# Antibody Fv variants against a Streptomyces sigma-70-like protein

The target is a sigma-70-like protein from Streptomyces.

Target sequence: MLGYKAFCLRNENRYIQYARARSLEPVRARAVVESVLQTLVMQWPQIMSSDRPAFEAWEVLVCRVAAAAREARRGCDGQGRDTVHQALSGLEADVVLLRYRLSLSPAETADLMGLEVPEVTVSLRKGVSALLAPA

Starting Fv, heavy (HC) and light (LC) chains, each numbered sequentially: VH: EVKLEESGGGLVQPGGSMKLSCVASGFRHNFYAMNWVRQSPEKGLEWVAEIGNENGKIVTYYAESVKGRFTISSDKSKRSVYLQMNNLRAEDTGIYFCSLLVIFLLYWGQGTLVTVSS VL: QAVVTQESALTTSPGETVTLTCRSSTGDIANGRLLNWVQEKPDHLFTGLIGGTDFRLPGVPARFSGSLIGDKAALTITGAQTDDEAIYFCALYIDNRFVFGGGTKLTVL

Co-folded model of the target and the binder:
Amino acid sequence: MLGYKAFCLRNENRYIQYARARSLEPVRARAVVESVLQTLVMQWPQIMSSDRPAFEAWEVLVCRVAAAAREARRGCDGQGRDTVHQALSGLEADVVLLRYRLSLSPAETADLMGLEVPEVTVSLRKGVSALLAPA
Amino acid sequence: EVKLEESGGGLVQPGGSMKLSCVASGFRHNFYAMNWVRQSPEKGLEWVAEIGNENGKIVTYYAESVKGRFTISSDKSKRSVYLQMNNLRAEDTGIYFCSLLVIFLLYWGQGTLVTVSS
Amino acid sequence: QAVVTQESALTTSPGETVTLTCRSSTGDIANGRLLNWVQEKPDHLFTGLIGGTDFRLPGVPARFSGSLIGDKAALTITGAQTDDEAIYFCALYIDNRFVFGGGTKLTVL
């Protein structure tokens, strides 16, 4: 379990905040993140041997939250996608959400997603270009 | 790229009515908030109203000073937003700007002058 | 009911670095609220400069930058030019409404 507990202390709350920003109810958001962390502990040796451990973990979170958000839309009258993911998708949507809905700095965003700061900057500019492109 | 064009301003007597229009172009998404903002010497910049889309439903918000007198509306097919102003008062005098909020980016039109005077 | 406060006037010279600040009475700026910087030139020509506290809008010169300093938002002009002489407003978006500062008149001599 080397490093796993430290990873959870560092990231669990922000993972929950991300799930909440993706329109999940509080109890469901915590349950989804708990499920993610259980997957991460089972895969911890493989994740820690990868080039980008935090990014691998982030990808698990994104996949699970996206699936839960789709399920919540089916089960709740009037439930919709958050306004960022209505307009954007992929990495660009997540960067915009973290930066401007959750008010994370570029460095905090990069740390949570397992990216470098320049990658966050590029993704943000791509997202803005997509929002402003002619139809 | 983003362009906002206001129209409909002019001179009107107290108690009168006027309708402002704003046509927006140069962006690809329909999920945005459109705002009316006015500028006067006495109050500076003052937010008036917003029309947006929340979960597929049109929602509107108004400054307390204009509630019950002003109505913001939109026509998606024309990319247009309107401000119907009724029971106008001298303190409604100012330059009215259409303003577009795209997630976190704020764009401005050129403004249209509304003068409420006897 | 936030009140947004800005310097009423600042003077700088061409080539100098100047910083304009914006503070909210509720502290909402320090919490990363959506804040925009807007430039007004004659005759009532409004141009967005910075959105989301620190994002420079497309087409805005690189000498303009936005940041947070403590509980204030800051607009910094690095290497001011004479055509930067204008009124600068900050606009706080909160609870589906905008709250504007009184504007800072920047003179470039």

All structures here are predicted, and the binding outcomes are computed from them, not measured.

## CDR loops facing target Tyr100 and the C terminus

Against the parent (the best design so far, initially the starting Fv), tyrosine in place of HC Phe27, isoleucine in place of LC Gly32 and serine in place of LC Asp54 are predicted to leave a far poorer binder. No reliable pose emerges. In the parent, Asp54 forms a salt bridge with target Arg99 and a hydrogen bond to target Tyr100, while the other two residues only graze the target. Serine's lack of charge may contribute.

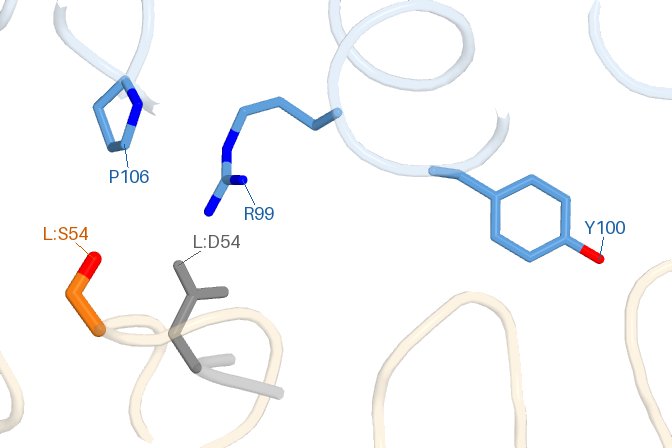
Serine in place of LC Asp54 near target Arg99, Tyr100 and Pro106, with the old side chain gray, the new orange and target residues blue. Each close-up shows one of several predicted models, with close polar atoms joined by dashes; the text goes by what most predictions agree on, which may be fewer bonds.

With lysine in place of HC Arg28, tyrosine in place of HC Phe104 and leucine in place of HC Tyr107, the binder is expected to underperform the parent badly. The original residues pack, respectively, against the target's tail (Ala133 to Ala135), its Tyr100, Leu124 and Val128, and its Leu132. The variant's placement is too uncertain to show which change matters.

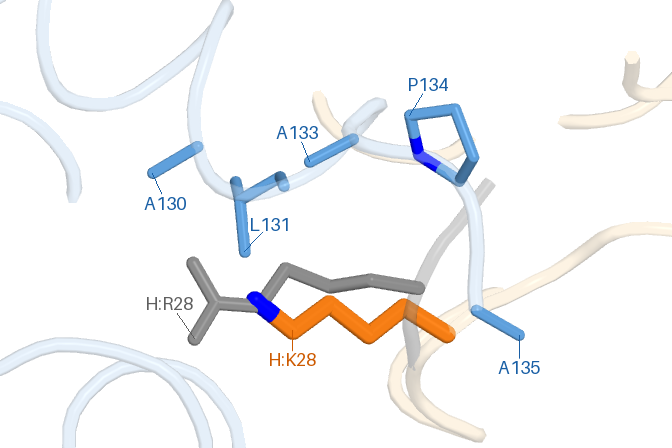
Lysine in place of HC Arg28 near target Ala133, Pro134 and Ala135.

For methionine in place of HC Arg28, tyrosine in place of HC Phe104 and serine in place of LC Gly52, predicted affinity is greatly diminished. Again no dependable pose results. Gly52 lies at the edge of target Tyr100, where even a small side chain might crowd.

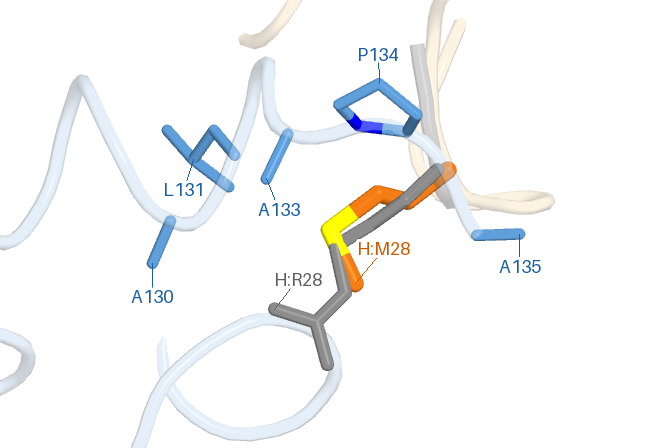
Methionine in place of HC Arg28, overlaid on the parent's pose, near target Ala133 to Ala135.

The computed outcome for tyrosine in place of HC Phe104, leucine in place of LC Gly32 and methionine in place of LC Asp54 is a large loss, without a credible pose. All three variants carrying Tyr104 fare alike, suggesting that its hydroxyl suits this largely nonpolar patch poorly, although it never appears alone. Methionine also forfeits the charge that pairs with target Arg99.

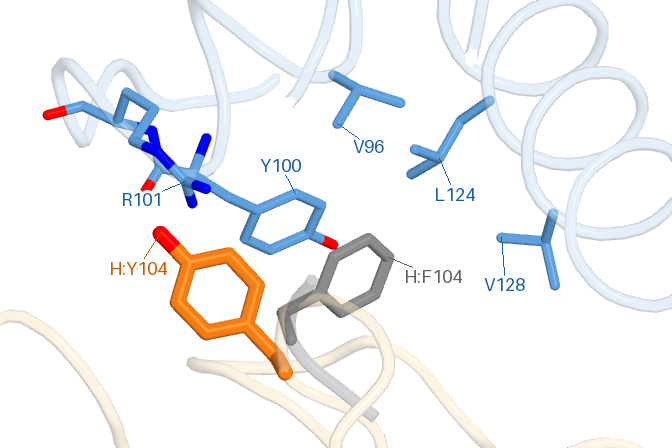
Tyrosine in place of HC Phe104, overlaid on the parent's pose, among target Tyr100, Leu124 and Val128.

## CDR-H3 at target Leu131 and Leu132

Histidine in place of HC Ile103, methionine in place of HC Tyr107 and aspartate in place of LC Leu34 are predicted to make a much poorer binder. His103 keeps isoleucine's contact with target Leu131 and adds Thr83 and Val84. Met107 still meets target Leu132, now joined by HC Leu105, and LC position 34 still only brushes target Tyr100. These contacts do not explain the drop, though burying a polar imidazole could be costly.

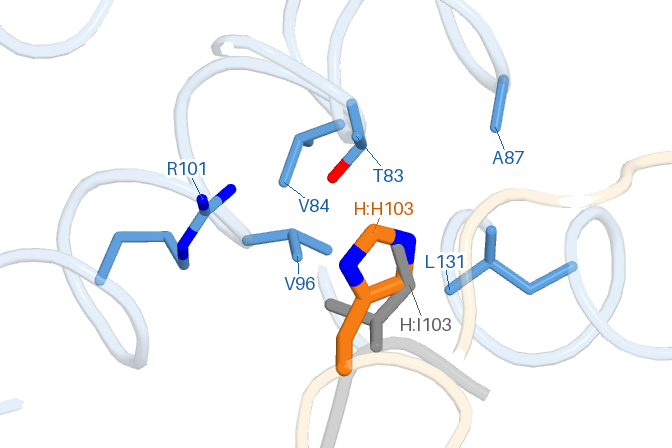
Histidine in place of HC Ile103 near target Thr83, Val84 and Leu131.

Carrying methionine in place of HC Ile103, asparagine in place of HC Leu105 and tryptophan in place of HC Tyr107, the binder is expected to fall far behind the parent. It cannot be placed with confidence. The original residues all lie along target Val128, Leu131 and Leu132, a hydrophobic surface that may disfavor an amide or lack room for an indole.

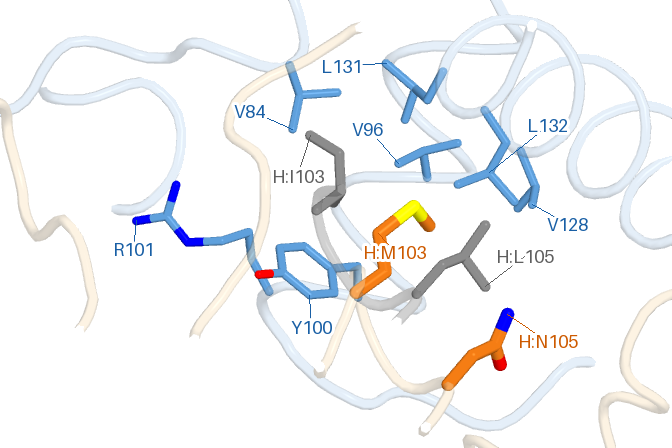
Methionine and asparagine in place of HC Ile103 and Leu105, near target Val128, Leu131 and Leu132.

## CDR-H1 and the target's tail

With isoleucine in place of HC Arg28, tyrosine in place of HC Asn55 and valine in place of LC Phe55, modelled affinity falls steeply. The pose shifts, and HC Tyr55 reaches target Arg20 and Ala21. Of arginine's three tail contacts, Ile28 keeps only Ala135. LC Val55 scarcely reaches target Val128, whereas phenylalanine covers both it and Leu124. The lost packing plausibly outweighs the additions.

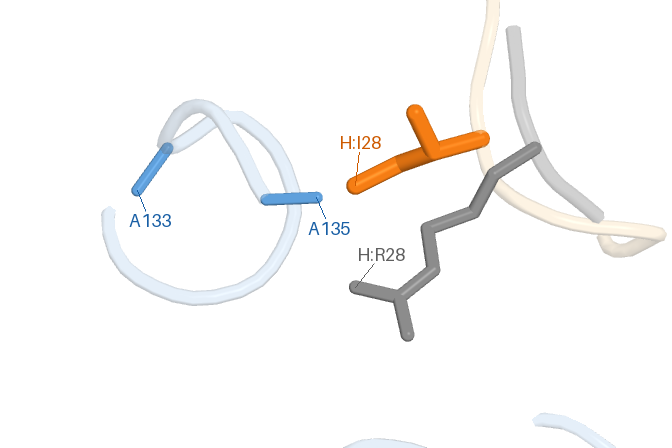
Isoleucine in place of HC Arg28 near target Ala133 and Ala135, with the parent overlaid on the new pose.

The predicted outcome for lysine in place of HC Arg28, phenylalanine in place of HC His29 and aspartate in place of HC Phe31 is a gain, and this variant becomes the parent. In a shifted pose, Lys28 and Phe29 form backbone-to-backbone hydrogen bonds with target Ala133 and Leu131, respectively. Phe29 adds target Thr83 to histidine's contacts with Ala87 and Leu131. Where Phe31 merely skims target Gln86, Asp31 makes a hydrogen bond to Thr83 and a salt bridge with Arg101.

HC Phe27 and Val102 now pack against target Leu132, which LC Pro58 releases. Backbone pairing, nonpolar burial and charge matching could all help, and no single substitution can be credited.

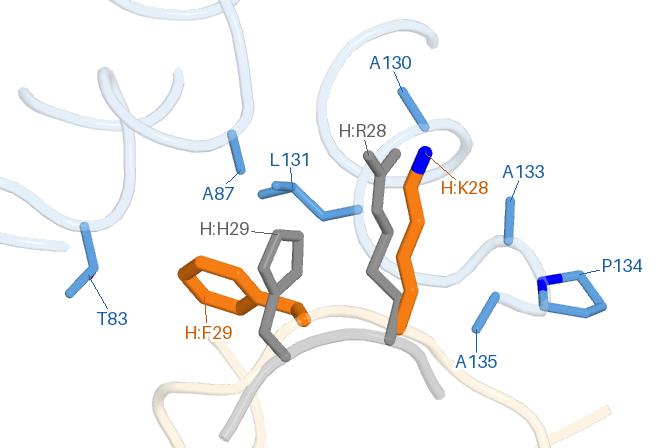
Lysine and phenylalanine in place of HC Arg28 and His29 near target Thr83, Ala87, Leu131 and Ala133, with the earlier parent overlaid on the new pose.

Against this parent, phenylalanine in place of HC Lys28, glutamate in place of HC Asn55 and valine in place of LC Phe55 are predicted to weaken binding sharply. Phe28 rests on target Pro134 alone, and both CDR-H1 backbone bonds disappear, as does HC Phe27's contact with target Leu132. Glu55 stays clear of the target and Val55 retains the ring's partners, so disturbance of CDR-H1 seems the likelier cause.

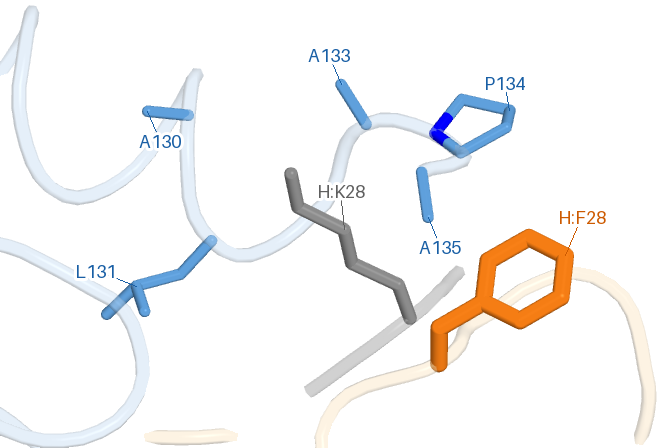
Phenylalanine in place of HC Lys28 near target Ala133, Pro134 and Ala135.

## The target's last helix and its flanks

Given tyrosine in place of HC Val102, methionine in place of HC Leu105 and leucine in place of LC Gly32, the binder is expected to trail the parent by far. Tyr102 keeps valine's contact with target Leu132 and forms a hydrogen bond to the Leu131 backbone. Met105 settles onto target Val128, and Leu32 makes no lasting contact. However, HC Phe29 loses its own bond to Leu131 and HC Phe27 leaves Leu132, so the bulkier CDR-H3 may displace CDR-H1.

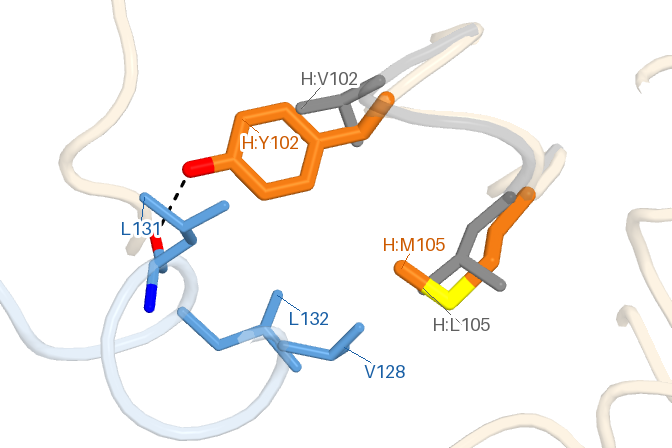
Tyrosine and methionine in place of HC Val102 and Leu105, near target Val128, Leu131 and Leu132.

For tryptophan in place of HC Phe29, tyrosine in place of HC Asp31 and valine in place of HC Ile103, computed affinity is much reduced. The pose moves, both CDR-H1 backbone bonds vanish, and Trp29, perhaps too large, finds no stable partner. Tyr31 trades the salt bridge for packing on target Gln86 and Ala87. The shorter Val103 retains target Leu131 but loses Tyr100 and Val128.

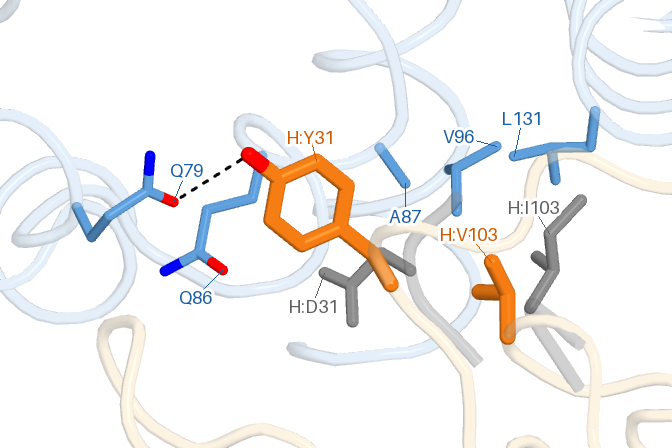
Tyrosine and valine in place of HC Asp31 and Ile103 near target Gln86, Ala87 and Leu131, with the parent overlaid on the new pose.

Valine in place of HC Phe29, with tyrosine in place of both LC Phe55 and LC Arg56, gives a large predicted loss and no trustworthy pose. Removing Arg56 should ease repulsion from target Arg125. Any such benefit may be outweighed by shrinking residue 29 or by adding a hydroxyl to the ring that covers target Leu124, Arg125 and Val128.

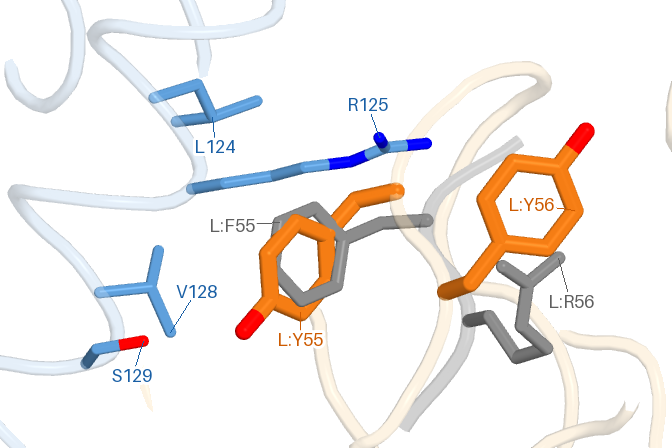
Tyrosines in place of LC Phe55 and Arg56 near target Leu124, Arg125 and Val128.

Leucine in place of HC Ile103, alanine in place of LC Thr53 and arginine in place of LC Tyr93 are predicted to yield a better binder, which becomes the parent. Leu103 meets the same target residues as isoleucine (Tyr100, Val128 and Leu131), and neither LC position makes steady contact before or after. HC Phe29 gains target Val84, and LC Asp54 gains target Pro106. Leucine's branching may fit better, but indirect LC effects are also possible.

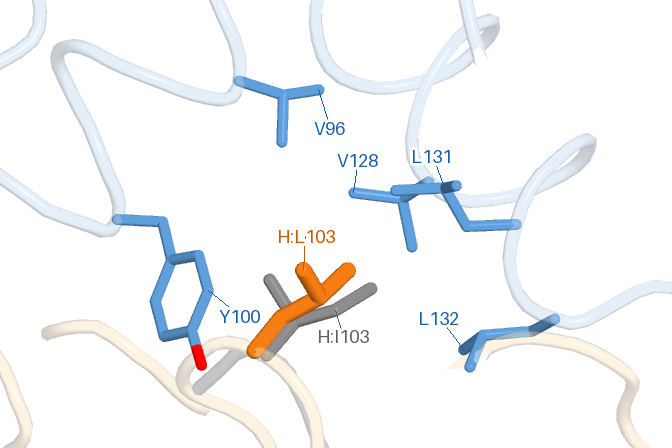
Leucine in place of HC Ile103 among target Tyr100, Val128 and Leu131.

With asparagine in place of HC Lys28, proline in place of HC Leu103 and arginine in place of HC Tyr107, the binder is expected to underperform the parent severely. No convincing pose forms. Proline could distort CDR-H3 and sacrifice leucine's packing, while arginine introduces charge where tyrosine meets target Leu132.

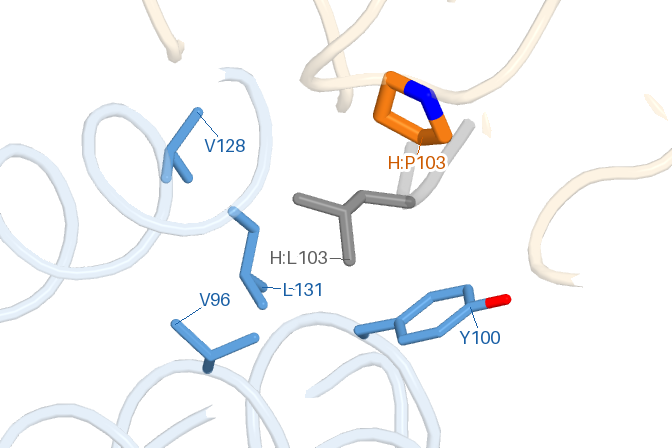
Proline in place of HC Leu103, overlaid on the parent's pose, near target Tyr100, Val128 and Leu131.

For threonine in place of HC Lys28, aspartate in place of LC Arg33 and glycine in place of LC Asp95, predicted affinity is about the same, and the parent stays. Thr28 preserves the backbone pairing with target Ala133 and adds hydrogen bonds to the Leu131 and Ala133 backbone. Both LC positions remain off the interface, while LC Asn31 gains target Ser103 and LC Asp54 loses Pro106. Position 28 apparently needs no positive charge.

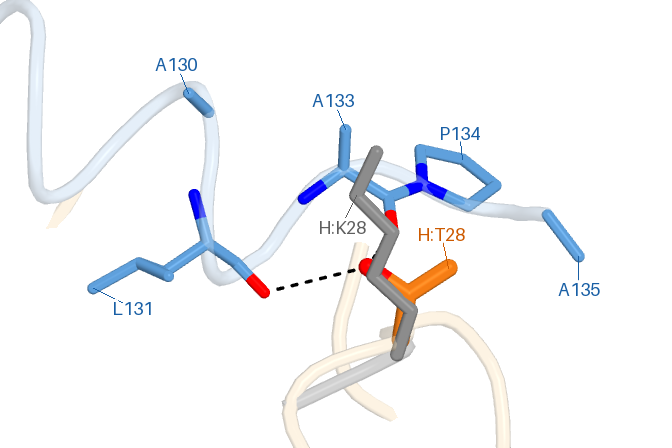
Threonine in place of HC Lys28 near target Leu131 and Ala133 to Ala135.

## The complete interface

The best design carries HC Lys28, Phe29, Asp31 and Leu103 with LC Ala53 and Arg93. Its interface is modelled with confidence, and it is predicted to bind far better than the starting Fv.

Final sequences: VH: EVKLEESGGGLVQPGGSMKLSCVASGFKFNDYAMNWVRQSPEKGLEWVAEIGNENGKIVTYYAESVKGRFTISSDKSKRSVYLQMNNLRAEDTGIYFCSLLVLFLLYWGQGTLVTVSS VL: QAVVTQESALTTSPGETVTLTCRSSTGDIANGRLLNWVQEKPDHLFTGLIGGADFRLPGVPARFSGSLIGDKAALTITGAQTDDEAIYFCALRIDNRFVFGGGTKLTVL

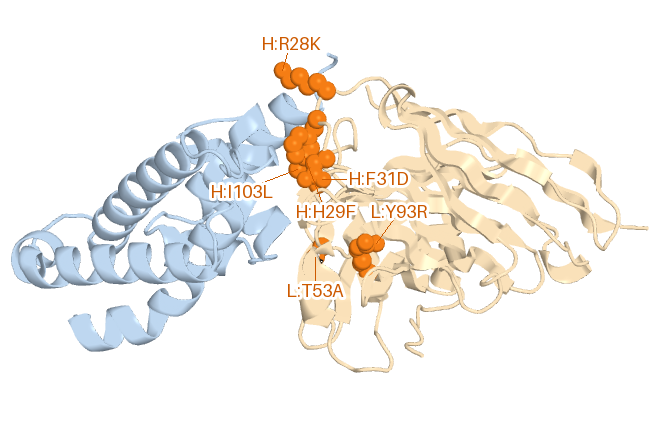
The final complex, with the target pale blue, the binder pale orange and the substituted side chains as orange spheres.

The predictions favor nonpolar coverage of the target's last helix and neighboring residues. HC Phe29 covers target Thr83, Val84, Ala87 and Leu131, and HC Leu103 spans Tyr100, Val128 and Leu131. HC Phe27, Val102 and Tyr107 surround target Leu132, while HC Phe104 and LC Phe55 meet target Leu124. They also favor CDR-H1 backbone pairing with target Leu131 and Ala133, with lysine or threonine at HC 28, and aspartates at HC 31 and LC 54 opposite target Arg101 and Arg99.

Because substitutions always come in groups, the cautions are inferences. The predictions argue against removing either aspartate, adding a hydroxyl at HC 104, enlarging HC 102, resizing HC Phe29, or placing polar, shorter or proline residues at HC 103. New contacts appear to be of little value when they cost the CDR-H1 backbone bonds.